The target is subunit 31 of the Mediator of RNA polymerase II transcription, from the fungus Tilletia. Its site is mostly helical, with a hydrophobic patch of Met87, Tyr90, Phe96, Trp105 and Ala109 bordered by acidic Asp95 and basic Lys112.

Target sequence: MSAPLPLPLPASSPTPPTPAEREANQTRFSTELEFVSALSSPAYLASLAQRGVLHDARFVRYLHYLAQHWRTPEYARFVRYPAGLTMLGYLLEEDFRGAVGAEGWEEMARNKMVGHWATWRTASSSS

Starting minibinder, 88 residues: MPVKTPEEIFEEIVRLGRGYFSEEQVRRIRAIIEEFERQHPDYIEASIYQYRIRKVLAEVKREHPGIDLKKIIKALNGLAEYADSRNR

All structures and binding effects described here are computed, and none has been measured. The binder engages mainly through its third and fourth helices and the loop before the third. Each candidate is made from, and compared with, the best design so far, called the working design.

The first candidate combines Ile44Asn and Lys55Arg in helix 3. Ile44 rests on the hydrophobic patch, and Lys55 forms a salt bridge with target Asp95. The pair sharply lowers predicted affinity. No reliable pose emerges, so the cause is uncertain, but burying a polar amide among hydrophobic groups is probably costly.

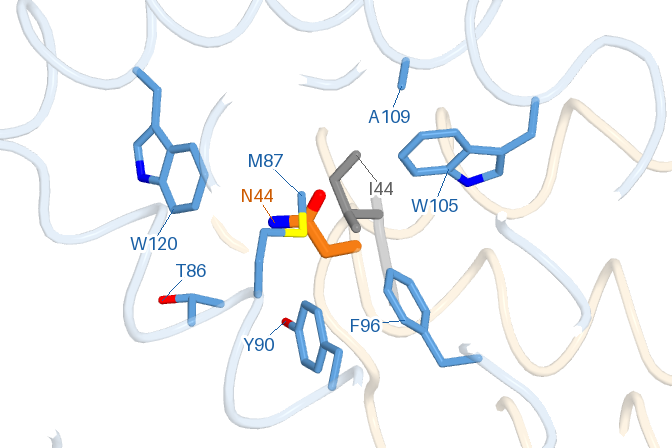
Ile44Asn, with the old side chain gray, the new one orange, and target residues including Met87, Tyr90 and Phe96 blue. The close-ups each come from a single predicted structure, whose polar contacts are dashed; the text follows the consensus of the predictions, so the two can differ.

Glu45Asp, Ser47His and Asp84Trp come next. Glu45 lies against target Tyr90; Ser47 touches target Phe96 and hydrogen-bonds to Trp105; Asp84, in helix 4, pairs with target Lys112 and hydrogen-bonds to His116. Interaction is predicted to be strongly disfavoured. The geometry is unresolved, though histidine may be too large for the serine's niche.

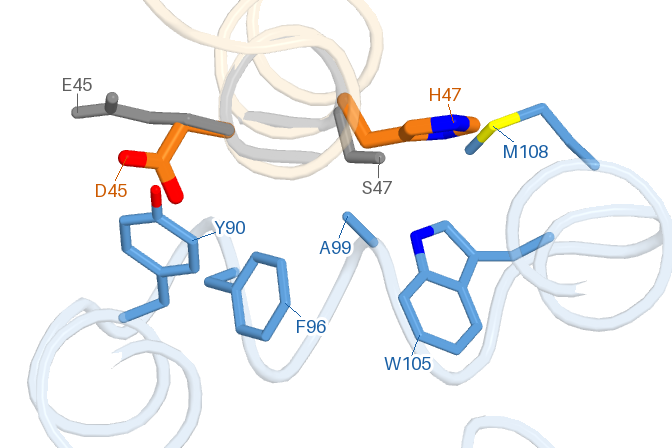
Ser47His and Glu45Asp near target Tyr90, Phe96 and Trp105.

Ser47Val changes the same serine, alongside Tyr51Trp in helix 3, where the tyrosine covers target Asp95, Gly98 and Ala99. Computed affinity falls steeply, and the binder cannot be placed with confidence. Valine lacks the hydroxyl that bonds to target Trp105, and the larger indole may also fit poorly.

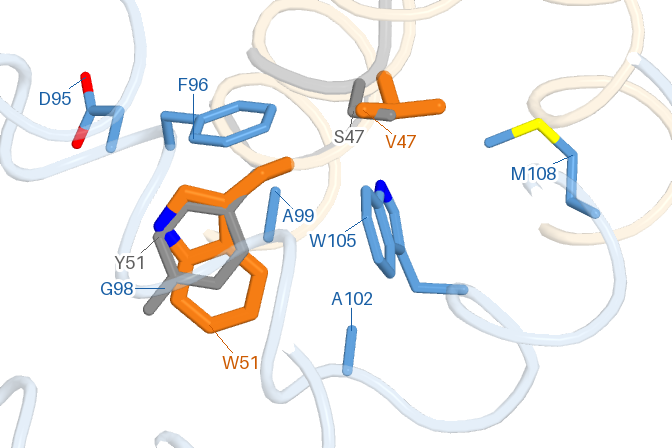
Tyr51Trp and Ser47Val near target Asp95, Phe96, Ala99 and Trp105.

Lys55Tyr replaces a partner of target Asp95, while Arg88Asn alters the binder's last residue, which only grazes target His116 and Thr119. Predicted binding is severely impaired. With no dependable structure to inspect, loss of the salt bridge is a plausible cause.

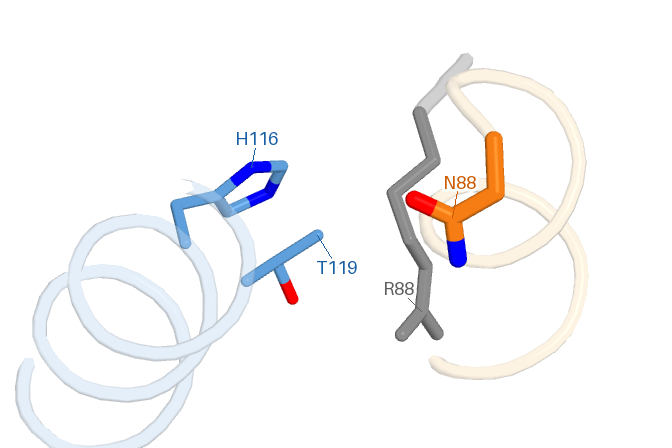
Arg88Asn near target His116 and Thr119.

Ile48Leu, Tyr51Lys and Ala80Lys span both helices. Ile48 sits against target Glu93 and Phe96, a turn from Tyr51, and Ala80 brushes target Lys112. Their modelled effect is to reduce binding greatly, leaving no clear pose. Losing the ring or placing a positive charge beside target Lys112 could each contribute.

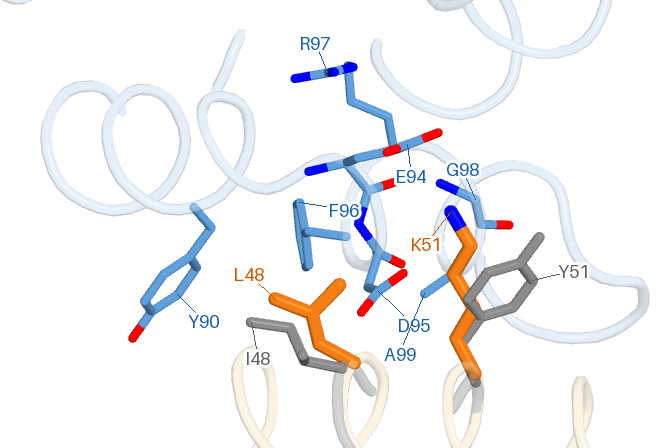
Tyr51Lys and Ile48Leu near target Asp95, Phe96 and Gly98.

Glu45Asp shortens the side chain on target Tyr90, and Tyr51Gly removes the one over target Gly98 and Ala99. With both introduced, expected affinity drops markedly. The complex is ill defined, but glycine would both give up packing surface and tend to loosen helix 3.

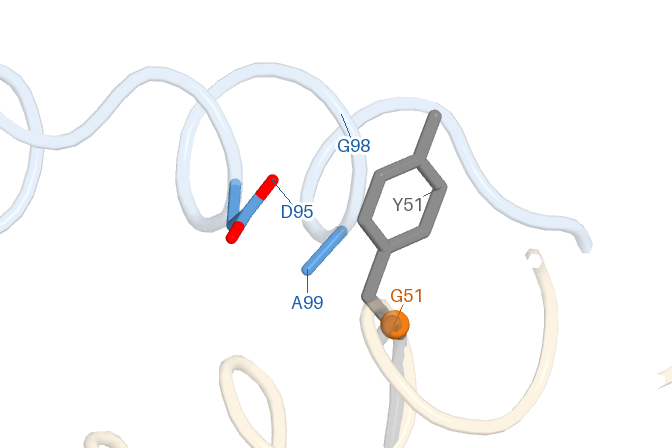
Tyr51Gly near target Asp95, Gly98 and Ala99.

Ile44Val and Glu45His alter neighbours that both touch target Tyr90, while Glu81Asn replaces a helix 4 acid paired with target Lys112. Against the working design, they lower predicted affinity substantially. No convincing arrangement results; thinner coverage of the patch and the missing charge are both suspects.

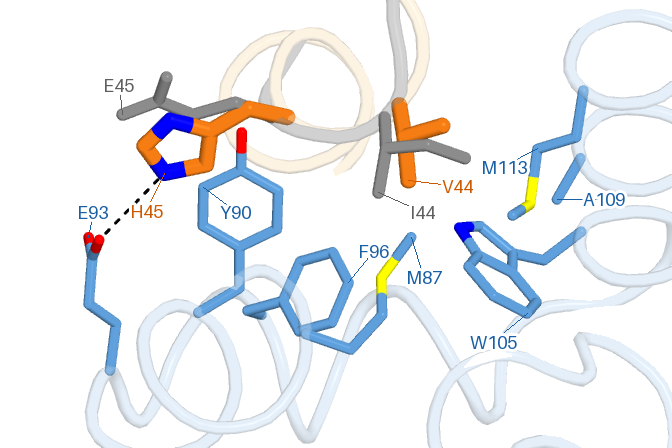
Ile44Val and Glu45His near target Met87, Tyr90 and Phe96.

Tyr43Trp enlarges a loop residue lying on target Lys112, Met113 and His116, and Asp84Trp replaces the acid that also meets Lys112 and His116. The modelled interaction is heavily disfavoured, with no trustworthy pose. Two indoles may crowd this stretch of target helix.

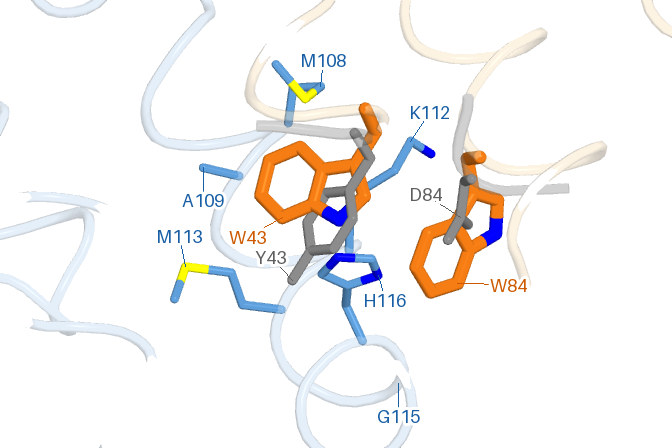
Tyr43Trp and Asp84Trp near target Lys112, Met113 and His116.

Asp84Phe replaces that same acid, together with Glu45Gln beside target Tyr90 and Gln50Met at a helix 3 position without lasting target contact. Predicted affinity rises, and all three mutations enter the working design. Gln45 still touches Tyr90, Met50 stays uninvolved, and Phe84 packs against target Lys112 and His116. A phenyl ring against the lysine's methylenes and the imidazole may repay the lost polar bonds, although its contribution is not isolated.

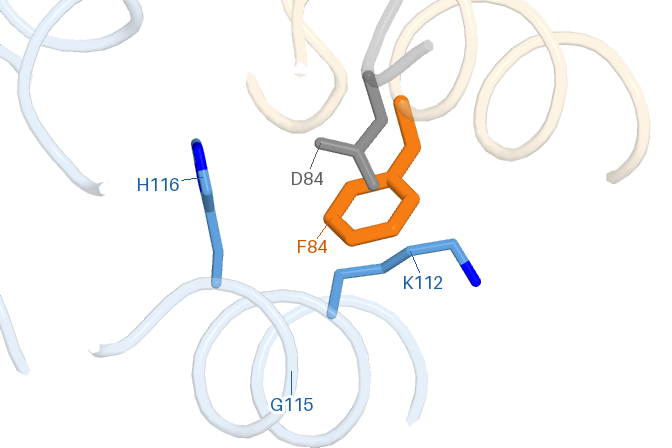
Asp84Phe near target Lys112, Gly115 and His116.

Tyr51Thr and Glu81Thr replace the ring over target Gly98 and Ala99 and the acid paired with target Lys112. Computed binding is badly impaired, and the placement is uncertain. Threonine, short and neutral, probably fills neither role.

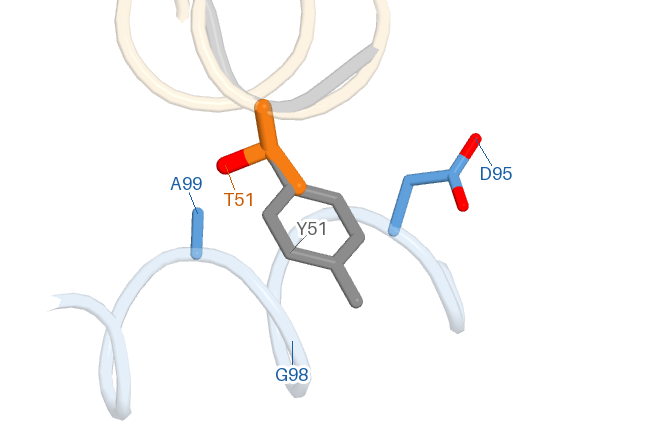
Tyr51Thr near target Asp95, Gly98 and Ala99.

Tyr51Ala and Glu81Lys revisit those positions, joined by Phe84Leu at the contact with target Lys112 and His116. The predicted effect is a large reduction in binding. No firm pose is available, but two aromatic surfaces are gone and Lys81 may repel target Lys112.

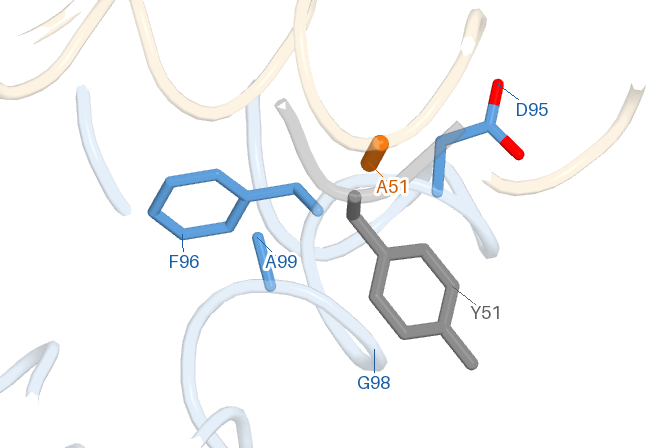
Tyr51Ala near target Asp95, Gly98 and Ala99.

Ile44Phe enlarges the residue on the hydrophobic patch, and Ala80Ile enlarges one that now rests on target Met108. With these introduced, modelled affinity falls far below that of the working design. The contacts cannot be read reliably, though either side chain may overfill its space.

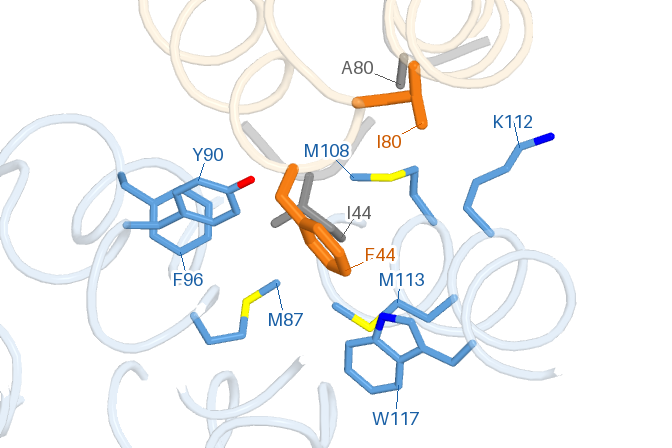
Ile44Phe and Ala80Ile near target Tyr90, Phe96 and Met108.

Asn77Phe and Ala80Ser both lie in helix 4, where Asn77 has no steady partner and Ala80 touches target Met108. They raise predicted affinity and are carried forward. Phe77 settles on target Gly104 and Met108, Ser80 keeps the Met108 contact, and binder Arg54 gains a hydrogen bond to the backbone of target Glu103. Glycine leaves room for a ring and methionine packs well against aromatics, which may explain the gain.

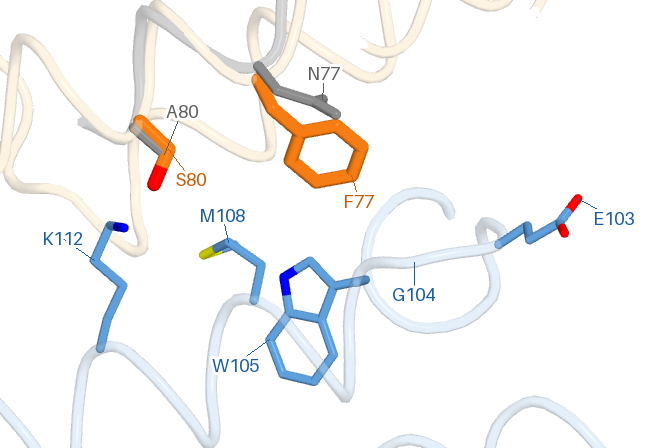
Asn77Phe and Ala80Ser near target Gly104, Trp105 and Met108.

Phe77Tyr adds a hydroxyl to that ring, while Lys55His and Glu81Thr replace the partners of target Asp95 and Lys112. Interaction is expected to be strongly disfavoured. Tyr77 keeps its packing and bonds to the backbone of target Glu103, and binder Ile44 reaches target Met113. However, His55 loses steady contact and Thr81 scarcely meets Lys112, so the two lost salt bridges probably outweigh the additions.

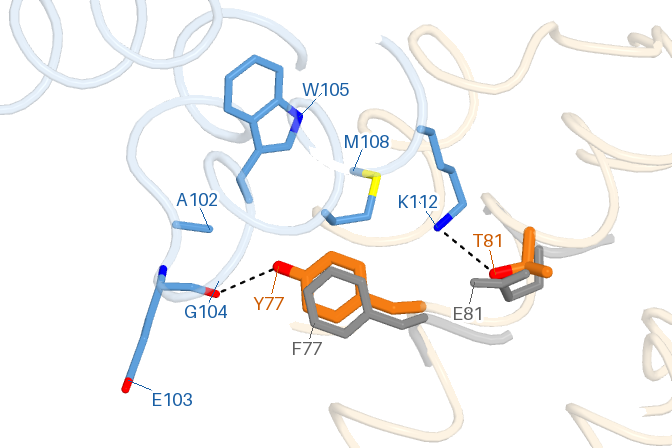
Phe77Tyr and Glu81Thr near target Glu103, Met108 and Lys112.

Tyr51Phe, Lys55Ile and Phe77Tyr alter the residues facing target Gly98, Asp95 and Met108, respectively. Computed affinity falls sharply, without a well-defined complex. Both aromatic exchanges are conservative, making the lost lysine charge the likeliest cause, though an unproven one.

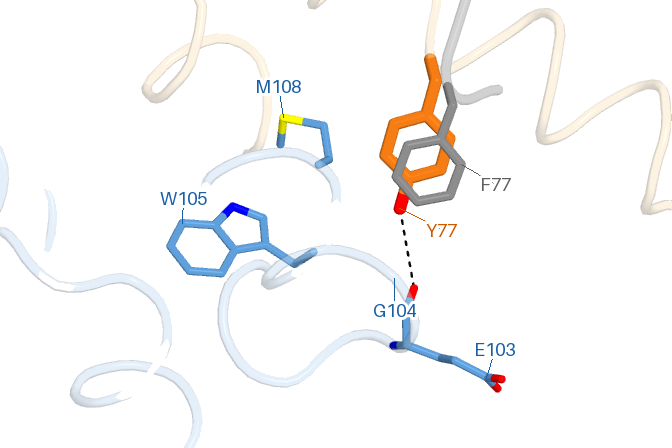
Phe77Tyr near target Glu103, Gly104 and Met108.

His40Met and Asn87Arg change loop residues with no persistent target contact, and Glu81Asp shortens the acid that lies along and pairs with target Lys112. Predicted binding is improved, and this becomes the working design. Met40 remains off the interface, and Asp81 keeps the salt bridge without the packing. Arg87 lies on target His116 and hydrogen-bonds to Thr119, so its long reach may supply the gain.

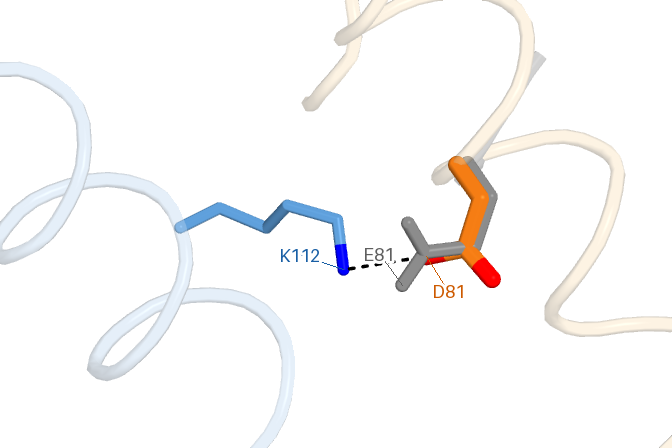
Glu81Asp beside target Lys112.

Arg52Lys, in helix 3, and Asp81Ala change residues salt-bridged to target Asp95 and Lys112, respectively. Their modelled effect is to reduce binding, though less drastically than in the earlier losses. Lys52 preserves its bridge, but Ala81 has no steady contact, and binder Tyr43 loses its packing on target Met113 and its hydrogen bond to His116. The acid may help seat this side of the interface.

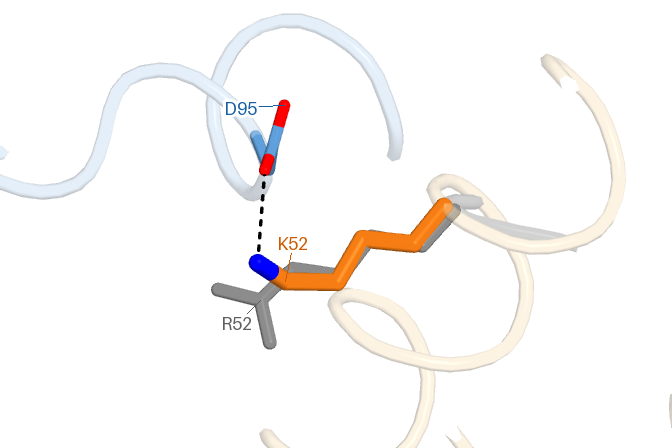
Arg52Lys beside target Asp95.

The best design carries His40Met, Glu45Gln, Gln50Met, Asn77Phe, Ala80Ser, Glu81Asp, Asp84Phe and Asn87Arg. It is predicted to bind far better than the starting design, through a confidently modelled interface.

Final sequence: MPVKTPEEIFEEIVRLGRGYFSEEQVRRIRAIIEEFERQMPDYIQASIYMYRIRKVLAEVKREHPGIDLKKIIKALFGLSDYAFSRRR

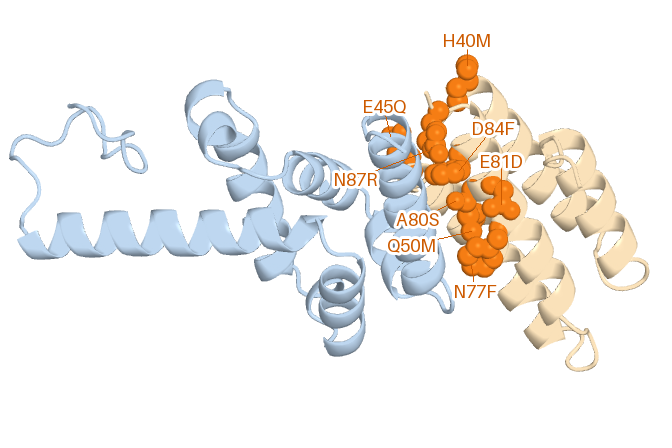
The final complex, with the target pale blue, the binder pale orange and the mutated side chains as orange spheres.

The predictions favour a binder that preserves the core of helix 3: Ile44 and Ile48 on the hydrophobic patch, small Ser47 bonded to target Trp105, and Tyr51 over target Gly98 and Ala99, with Tyr43 supporting from the loop. They also favour complementary charges, with Arg52 and Lys55 facing target Asp95 and either acid at position 81 facing target Lys112. Around this core, the preferred designs have phenyl rings at 77 and 84, a small residue at 80, and an arginine at 87 reaching target His116 and Thr119. Because the mutations come in groups, each of these preferences is an inference. On the same evidence, the changes to avoid are resizing Ile44 or making it polar, replacing Ser47 or Tyr51, putting bulk at 80 or tryptophan at 84, and removing the charge at 55 or 81.